Nanobody variants against a RibD C-terminal domain protein

The target was the riboflavin biosynthesis protein RibD C-terminal domain protein.

Target sequence: MRKLIYGINVSLDGCCDHTKFSGGDDIHDYFRELMLDVDLIIYGRKTYELMVPFWPQVAHAQSMNKSANAFASTFASIKRLLVSRTINQIDDEYTTLIKDNLQEEILKLKQQPGKSISTGGIELPARLIELGLVDEFHILVHPVIVGEGRRLFTEMHLPENLGLNLTATKTLPSGCIALRYEKA

Starting nanobody, numbered sequentially along the chain: AVQLQASGGGFVQPGGSLRLSCAASGFTISIYIMGWFRQAPGKEREFVSYISASNSVTYYEDSVKGRFTISRDNSKNTVYLQMNSLRAEDTATYYCAAGYYPFEGGLTFVYWGQGTQVTVSS

The predicted pose of the binder on its target:
């Protein structure tokens, strides 16, 4: 079965507020490497609108540095599912809309042959975790303490603790630590 | 040459309003996330607001939410910040910036303006 993976950047104290820290080349390289084993990305509306106007155009124009251009090319080559009940039409040939039956649709995709499926953002992954659909967690911990802001994993309800097994660690030149967990 | 030219700052009494403009040249803002930052003397630069390329996603820091409104006009290659109900603590140099979302959890701003001074005093 195909795995559903969740990748996210957080501060040392669990902040996932995208206004409180920034990425760099080794972050692009790390997540690009992860996406080489991905052939489908699932986004909610907000994340879609932050990522999709920019990265495919960078891939076309090759308008940034080597790391960013390589990331852009990898991102642009991957089909996308947009989960939204408010959007009715998409002009993007790489994107298919899902409005209803999220769990059923994801289970069907996981039973098909293919590479890993990735998701991002905060709200949609929280729903997918609550449904038990996320198989792997790829947490990039940044060497920063924010002390405030939106905290990862606090906007969900789990009937019981979700046990995880550590399967990989890696340090990056930026001082970030990459943690890979699977469901226990 | 890539430039972001911020303007519209000035002196204003508490409770007043100003509208900042930031015109881009040397690149097109249409695919970029556009943001405003501010820096008061002796303090670190702080994030104020951003607006997505499509205008459909906006963000405001809590200290300005409800008082400031970010907008953009891609046909004029310009981003704006409408500042209402100004307070003494809003006194700062305001910078516009263009950036992107590299992956979940971090905005990166790559082009920066020179800034425009806003002074709120009685």
């Amino acid at each position: 079965m195909r795995k559903l993976i969740y990748g996210i950047n957080v501060s040392l104290d669990g902040c996932c507020d995208h206004t409180k820290f920034s990425g760099g080349d080794d972050i692009h390289d790390y997540f690009r490497e992860l996406m080489l084993d991905v052939d489908l990305i699932i986004y909610g509306r907000k994340t879609y609108e932050l990522m999709v106007p920019f990265w495919p155009q960078v891939a076309h124009a090759q308008s940034m540095n080597k790391s960013a251009n390589a990331f852009a090319s990898t991102f642009a080559s991957i089909k996308r599912l947009l989960v939204s009940r408010t959007i009715n039409q998409i002009d993007d040939e790489y994107t298919t809309l899902i409005k209803d039956n999220l769990q059923e649709e994801i289970l069907k995709l996981k039973q098909q042959p293919g590479k890993s499926i990735s998701t991002g953002g905060i709200e949609l992954p929280a729903r997918l975790i609550e449904l038990g659909l996320v198989d792997e967690f790829h947490i990039l911990v940044h060497p920063v303490i924010v002390g405030e802001g939106r905290r990862l994993f606090t906007e969900m309800h789990l009937p019981e603790n979700l046990g995880l097994n550590l399967t990989a660690t890696k340090t990056l030149p930026s001082g970030c630590i990459a943690l890979r967990y699977e469901k226990a | 040459a890539v430039q972001l030219q911020a303007s519209g700052g000035g002196f204003v009494q508490p409770g007043g309003s100003l509208r900042l403009s930031c015109a881009a040249s040397g690149f097109t803002i249409s695919i970029y996330i556009m943001g405003w930052f501010r820096q008061a003397p002796g303090k670190e630069r702080e994030f104020v607001s951003y607006i997505s390329a499509s205008n459909s996603v906006t963000y405001y820091e809590d200290s300005v939410k409800g008082r400031f409104t970010i907008s953009r006009d891609n046909s004029k290659n310009t981003v704006y910040l409408q500042m209402n109900s100004l307070r003494a603590e809003d006194t700062a140099t305001y910078y516009c910036a263009a950036g992107y979302y590299p992956f979940e959890g971090g905005l990166t701003f790559v082009y920066w303006g020179q800034g425009t001074q806003v002074t709120v005093s009685s």

All structures and effects on binding described here were computed by a structure prediction model, and none was measured in a laboratory.

1. The first round combined I31G in CDR1 with Y100F in CDR3, and predicted binding was weaker, so the starting nanobody remained the running best. I31 had rested against target P53, F54 and Q57, while Y100 met target H28, F54, W55 and M64. The variant docked differently, with G31 grazing target T19 and F100 lying against target H18, T19 and L50. Lost packing around F54 may have allowed the shift, but this round alone could not separate the mutations.

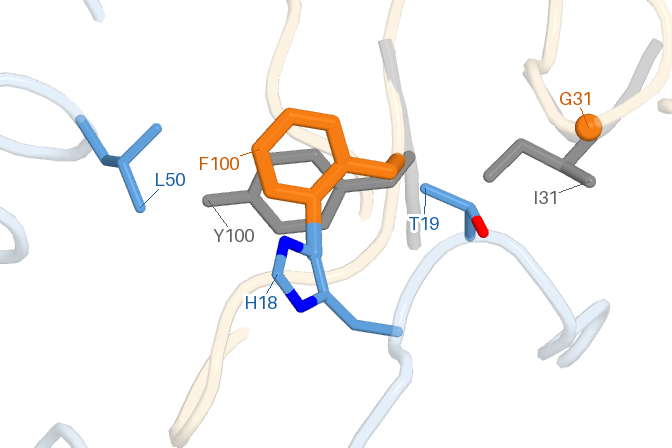
I31G and Y100F near target H18, T19 and L50, with the old binder laid onto the new pose, old side chains in gray, new ones in orange and target residues in blue. Each close-up shows one of several predicted models, with close polar atoms joined by dashes; only those that persist from model to model count as bonds in the text.

2. Pairing Y100F with F103G left predicted affinity about the same, and neither was kept. F100 retained the tyrosine's partners. G103 gave up aromatic contacts with target F31 and F71 and only brushed N9 and M51. Elsewhere, binder Y59 gained a hydrogen bond to target D17, and binder E104 traded target G120 and G121 for F31, adjustments that may have offset the missing ring.

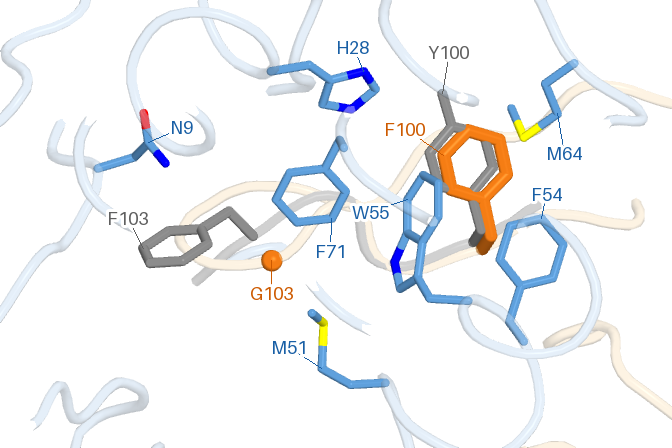
Y100F and F103G with target N9, H28, M51, F54, W55, M64 and F71.

3. With S52F in CDR2 and F103Q, the nanobody underperformed in silico, and both were dropped. S52 had hardly reached target E49 and L50, whereas F52 pressed against K46 and L50. Q103 kept target F71 but lost F31. Binder Y50 also lost its hold on target H18, as did binder V57 on target K46. Crowding by the new ring or a polar amide in a greasy site could have been responsible.

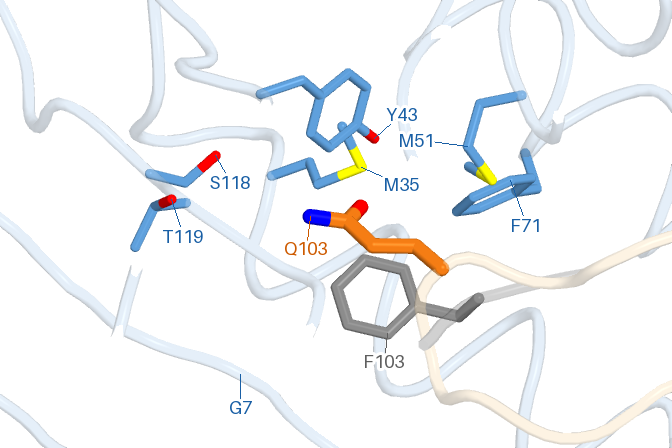
F103Q among target M35, Y43, M51 and F71.

4. Y100F alone made no appreciable difference to predicted binding and was not retained. Either ring sat against target H28, F54, W55 and M64, so the hydroxyl appeared dispensable. That made I31G the likelier cause of the decline in round 1.

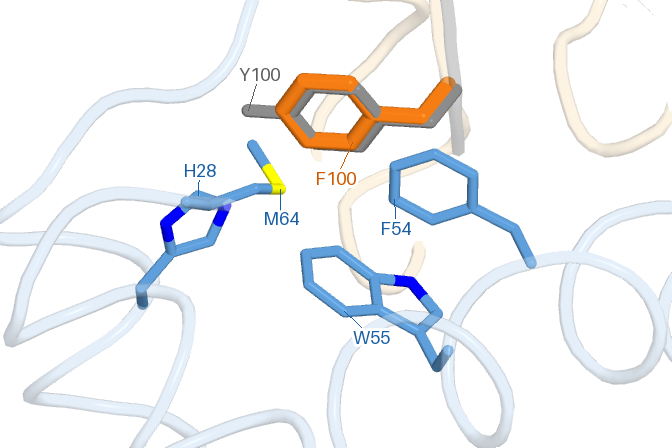
Y100F beside target H28, F54, W55 and M64.

5. F103N was level with the running best by the score, so phenylalanine stayed. The smaller, polar asparagine still touched target F31 but no longer F71. Since glycine had also been tolerated here, suspicion for round 3 shifted toward S52F, although that mutation was never tested alone.

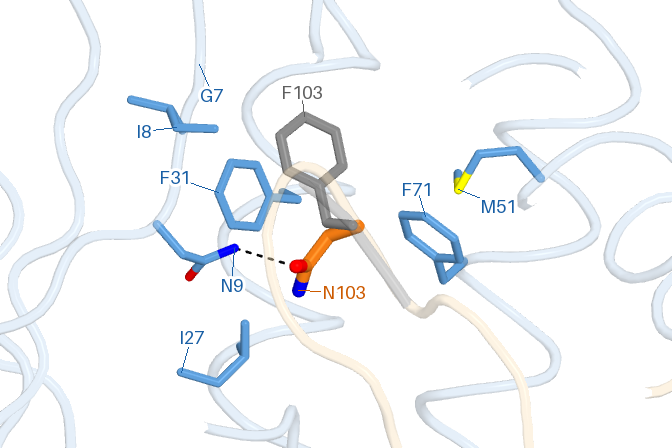
F103N with target N9, I27, F31, M51 and F71.

6. After Y50S in CDR2, the modelled interface deteriorated sharply, and the mutation was discarded. Y50 had hydrogen-bonded to target H18 and leaned on H18 and T19. The serine variant could not be placed reliably, leaving no new contacts to interpret. The large ring may have mattered for reaching that target loop or for supporting the binder's own loops.

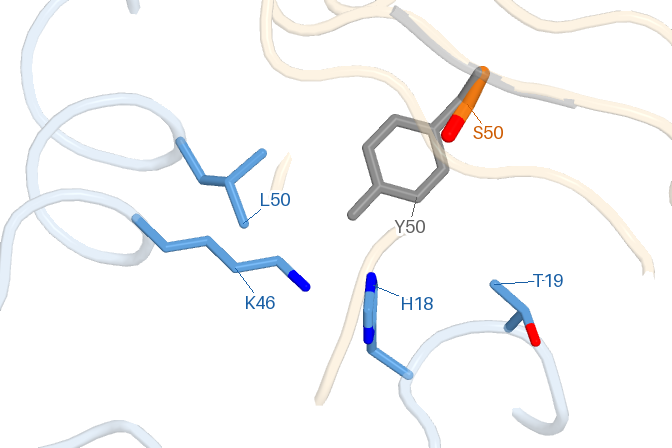
Y50S laid onto the earlier pose, near target H18, T19, K46 and L50.

7. Predicted affinity was essentially unchanged by S56N in CDR2, which was not carried forward. Like serine, asparagine hydrogen-bonded to target E49. It also added packing there and a bond from its backbone to target R45, while binder F103 reached target M51. These extra contacts brought no evident benefit.

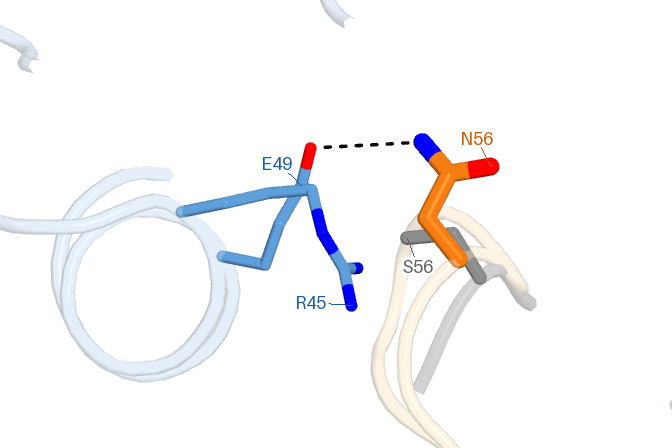
S56N next to target R45 and E49.

8. I33Y in CDR1 made predicted binding far weaker, so isoleucine remained. I33 had formed a hydrophobic contact with target L50, and the tyrosine variant had no dependable binding position. A longer, rigid side chain with a polar tip probably did not fit that space.

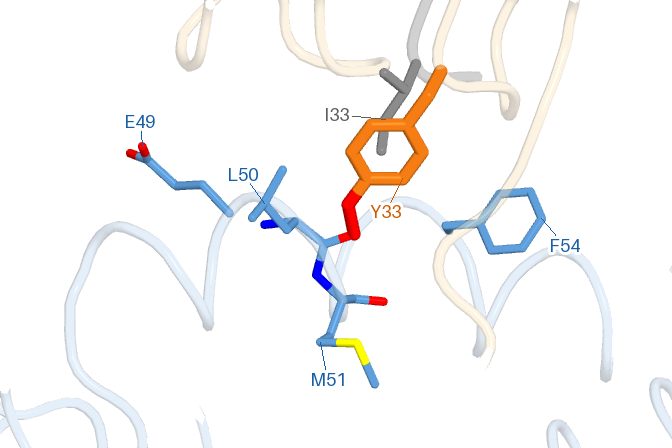
I33Y with target E49, L50, M51 and F54.

9. T108A in CDR3 performed on a par with the running best in silico and was set aside. Removing the hydroxyl erased a hydrogen bond to the backbone of target G23, and alanine found no lasting partner, though binder F103 gained contact with target M51. The threonine's bond seemed to contribute little.

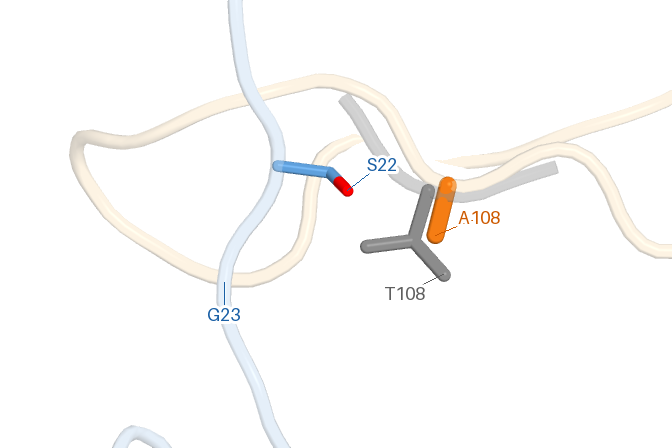
T108A beside target S22 and G23.

10. With S54D in CDR2, the modelled interface neither improved nor deteriorated, and serine stayed. S54 had only skimmed target E49, and aspartate put a negative charge near that glutamate. Any repulsion was apparently mild, perhaps because water screened it.

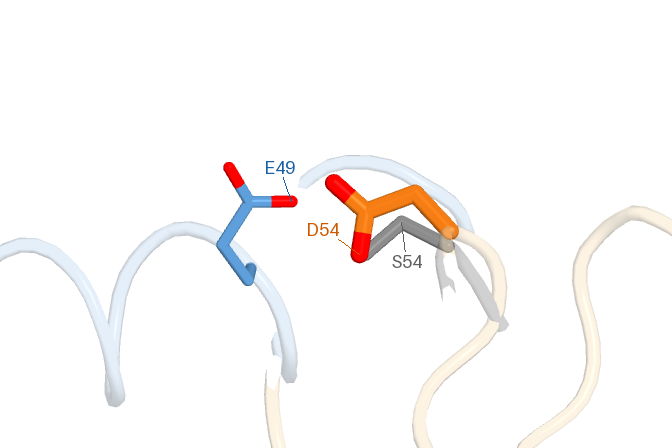
S54D near target E49.

11. The combination of Y50Q and G105R was far inferior by the score and was rejected. Previously, Y50 had engaged target H18 and T19, and G105 in CDR3 had lightly touched target N9, H18 and F21. No trustworthy pose emerged for the variant. Losing the tyrosine could have sufficed, given round 6, but a bulky, charged arginine in place of glycine may also have hurt.

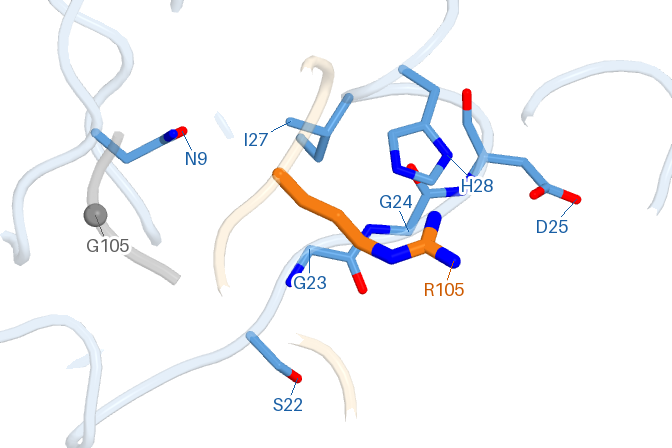
G105R laid onto the earlier pose, near target N9, S22, G23, D25 and H28.

12. P102M in CDR3 outperformed the starting nanobody in silico and became the running best. Proline had rested on target H28, whereas methionine lay against S22, G23 and I27. Binder Y59 also gained a hydrogen bond to target D17. The longer, flexible side chain plausibly filled this space better, and removing proline may have let the loop relax.

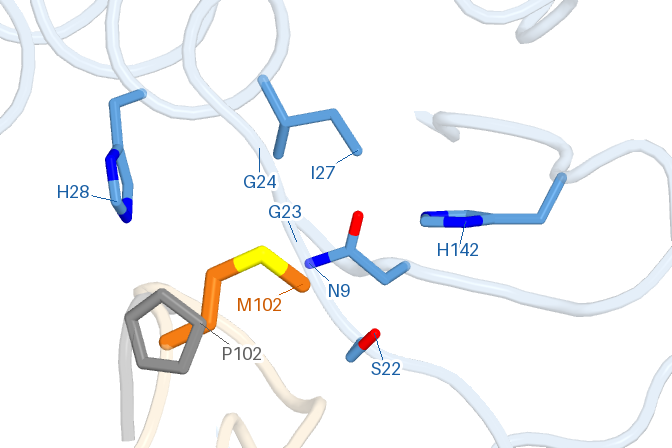
P102M among target S22, G23, I27 and H28.

13. Adding V57I in CDR2 to the M102 design left predicted binding much as it was, so valine was retained. Both side chains lay against target K46, and the extra carbon found no new partner. Neighbouring binder S56 lost the backbone hydrogen bond it made to target R45 in the running best.

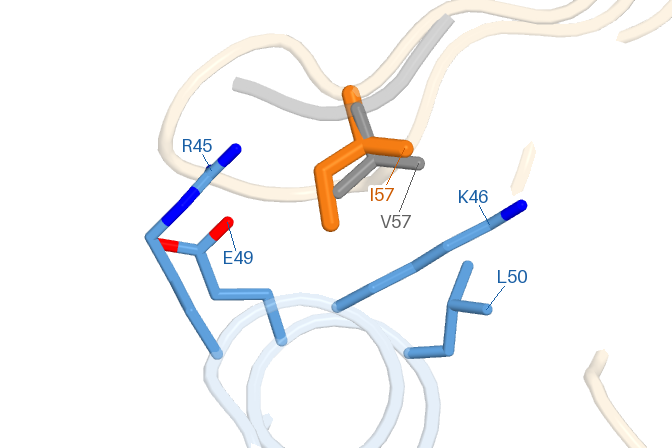
V57I with target R45, K46, E49 and L50.

14. With L107I in CDR3, predicted affinity was higher, and the mutation joined P102M in the running best. Isoleucine kept the backbone-to-backbone hydrogen bond with target H18 but lost the one with F21, along with leucine's packing on H18 and T19. Binder Y50 lost its contacts with H18 and T19 too. In exchange, binder M102 reached target F21, and binder E104 gained packing and a hydrogen bond with target Y43. The β-branched residue may have reseated CDR3 more favorably.

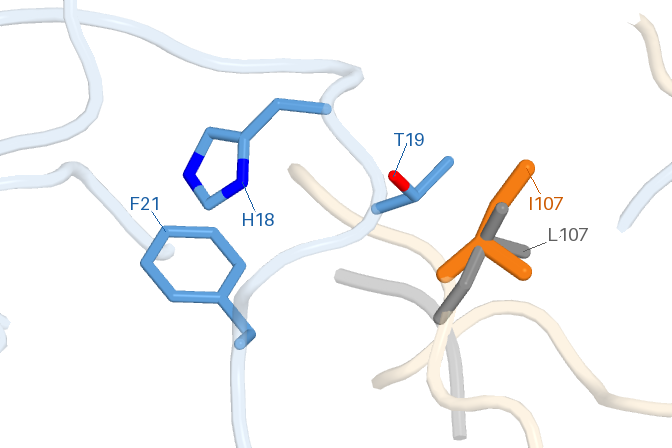
L107I beside target H18, T19 and F21.

15. When I29F in CDR1 and S56R were introduced together, the modelled interface improved, and both were kept. Neither residue at position 29 held a steady target contact. R56 preserved the backbone bond to target R45 and replaced serine's hydrogen bond to target E49 with packing and a salt bridge. Binder S54 gained a hydrogen bond to E49 as well. Charge pairing was a plausible explanation, since neutral asparagine had not helped, but an indirect contribution from I29F could not be excluded.

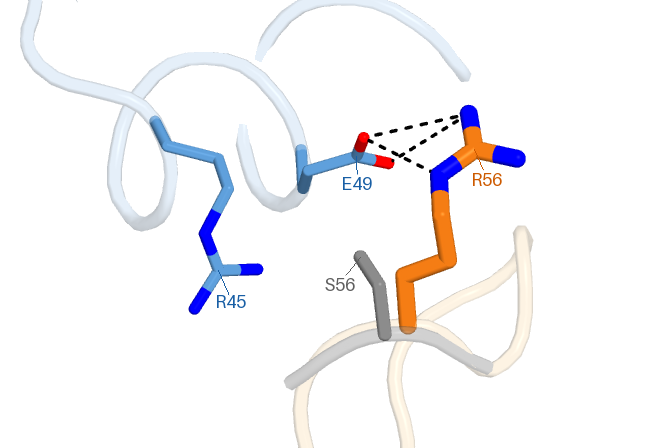
S56R with target R45 and E49.

The best design overall carried I29F, S56R, P102M and L107I. Its predicted binding was far stronger than that of the starting nanobody, and its interface was modelled with confidence.

Final sequence: AVQLQASGGGFVQPGGSLRLSCAASGFTFSIYIMGWFRQAPGKEREFVSYISASNRVTYYEDSVKGRFTISRDNSKNTVYLQMNSLRAEDTATYYCAAGYYMFEGGITFVYWGQGTQVTVSS

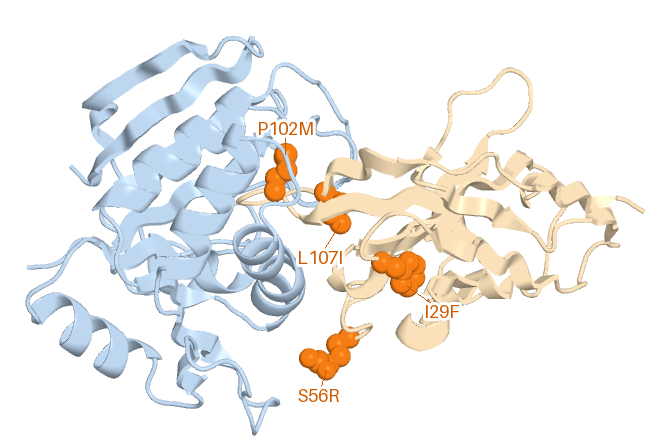
The whole final complex, with the target in pale blue, the binder in pale orange and side chains that differ from the start as orange spheres.

Against this target, the predictions favor a CDR3 that combines hydrophobic packing with hydrogen bonds. In the final model, binder Y100 and Y101 covered target L50, M51, F54, W55 and M64, while binder E104 bonded to target N9, Y43 and G121, although positions 101 and 104 were never varied. Flexible methionine was preferred at binder position 102, against target N9 and F21, and isoleucine at 107, with its backbone paired to target H18. Either tyrosine or phenylalanine served at binder position 100, and positions 103 and 108 tolerated smaller residues in the starting design.

Outside CDR3, the predictions favor a compact aliphatic residue at binder position 33 against target L50. They probably also favor a hydrophobic side chain at 31 near target F54 and a positive charge at 56 opposite target E49. Binder Y50 looks worth keeping: both variants lacking it fared far worse in silico, even though its direct contacts later disappeared. The models argue against tyrosine at binder position 33 and, less certainly because they came in pairs, against glycine at 31, phenylalanine at 52 and arginine at 105.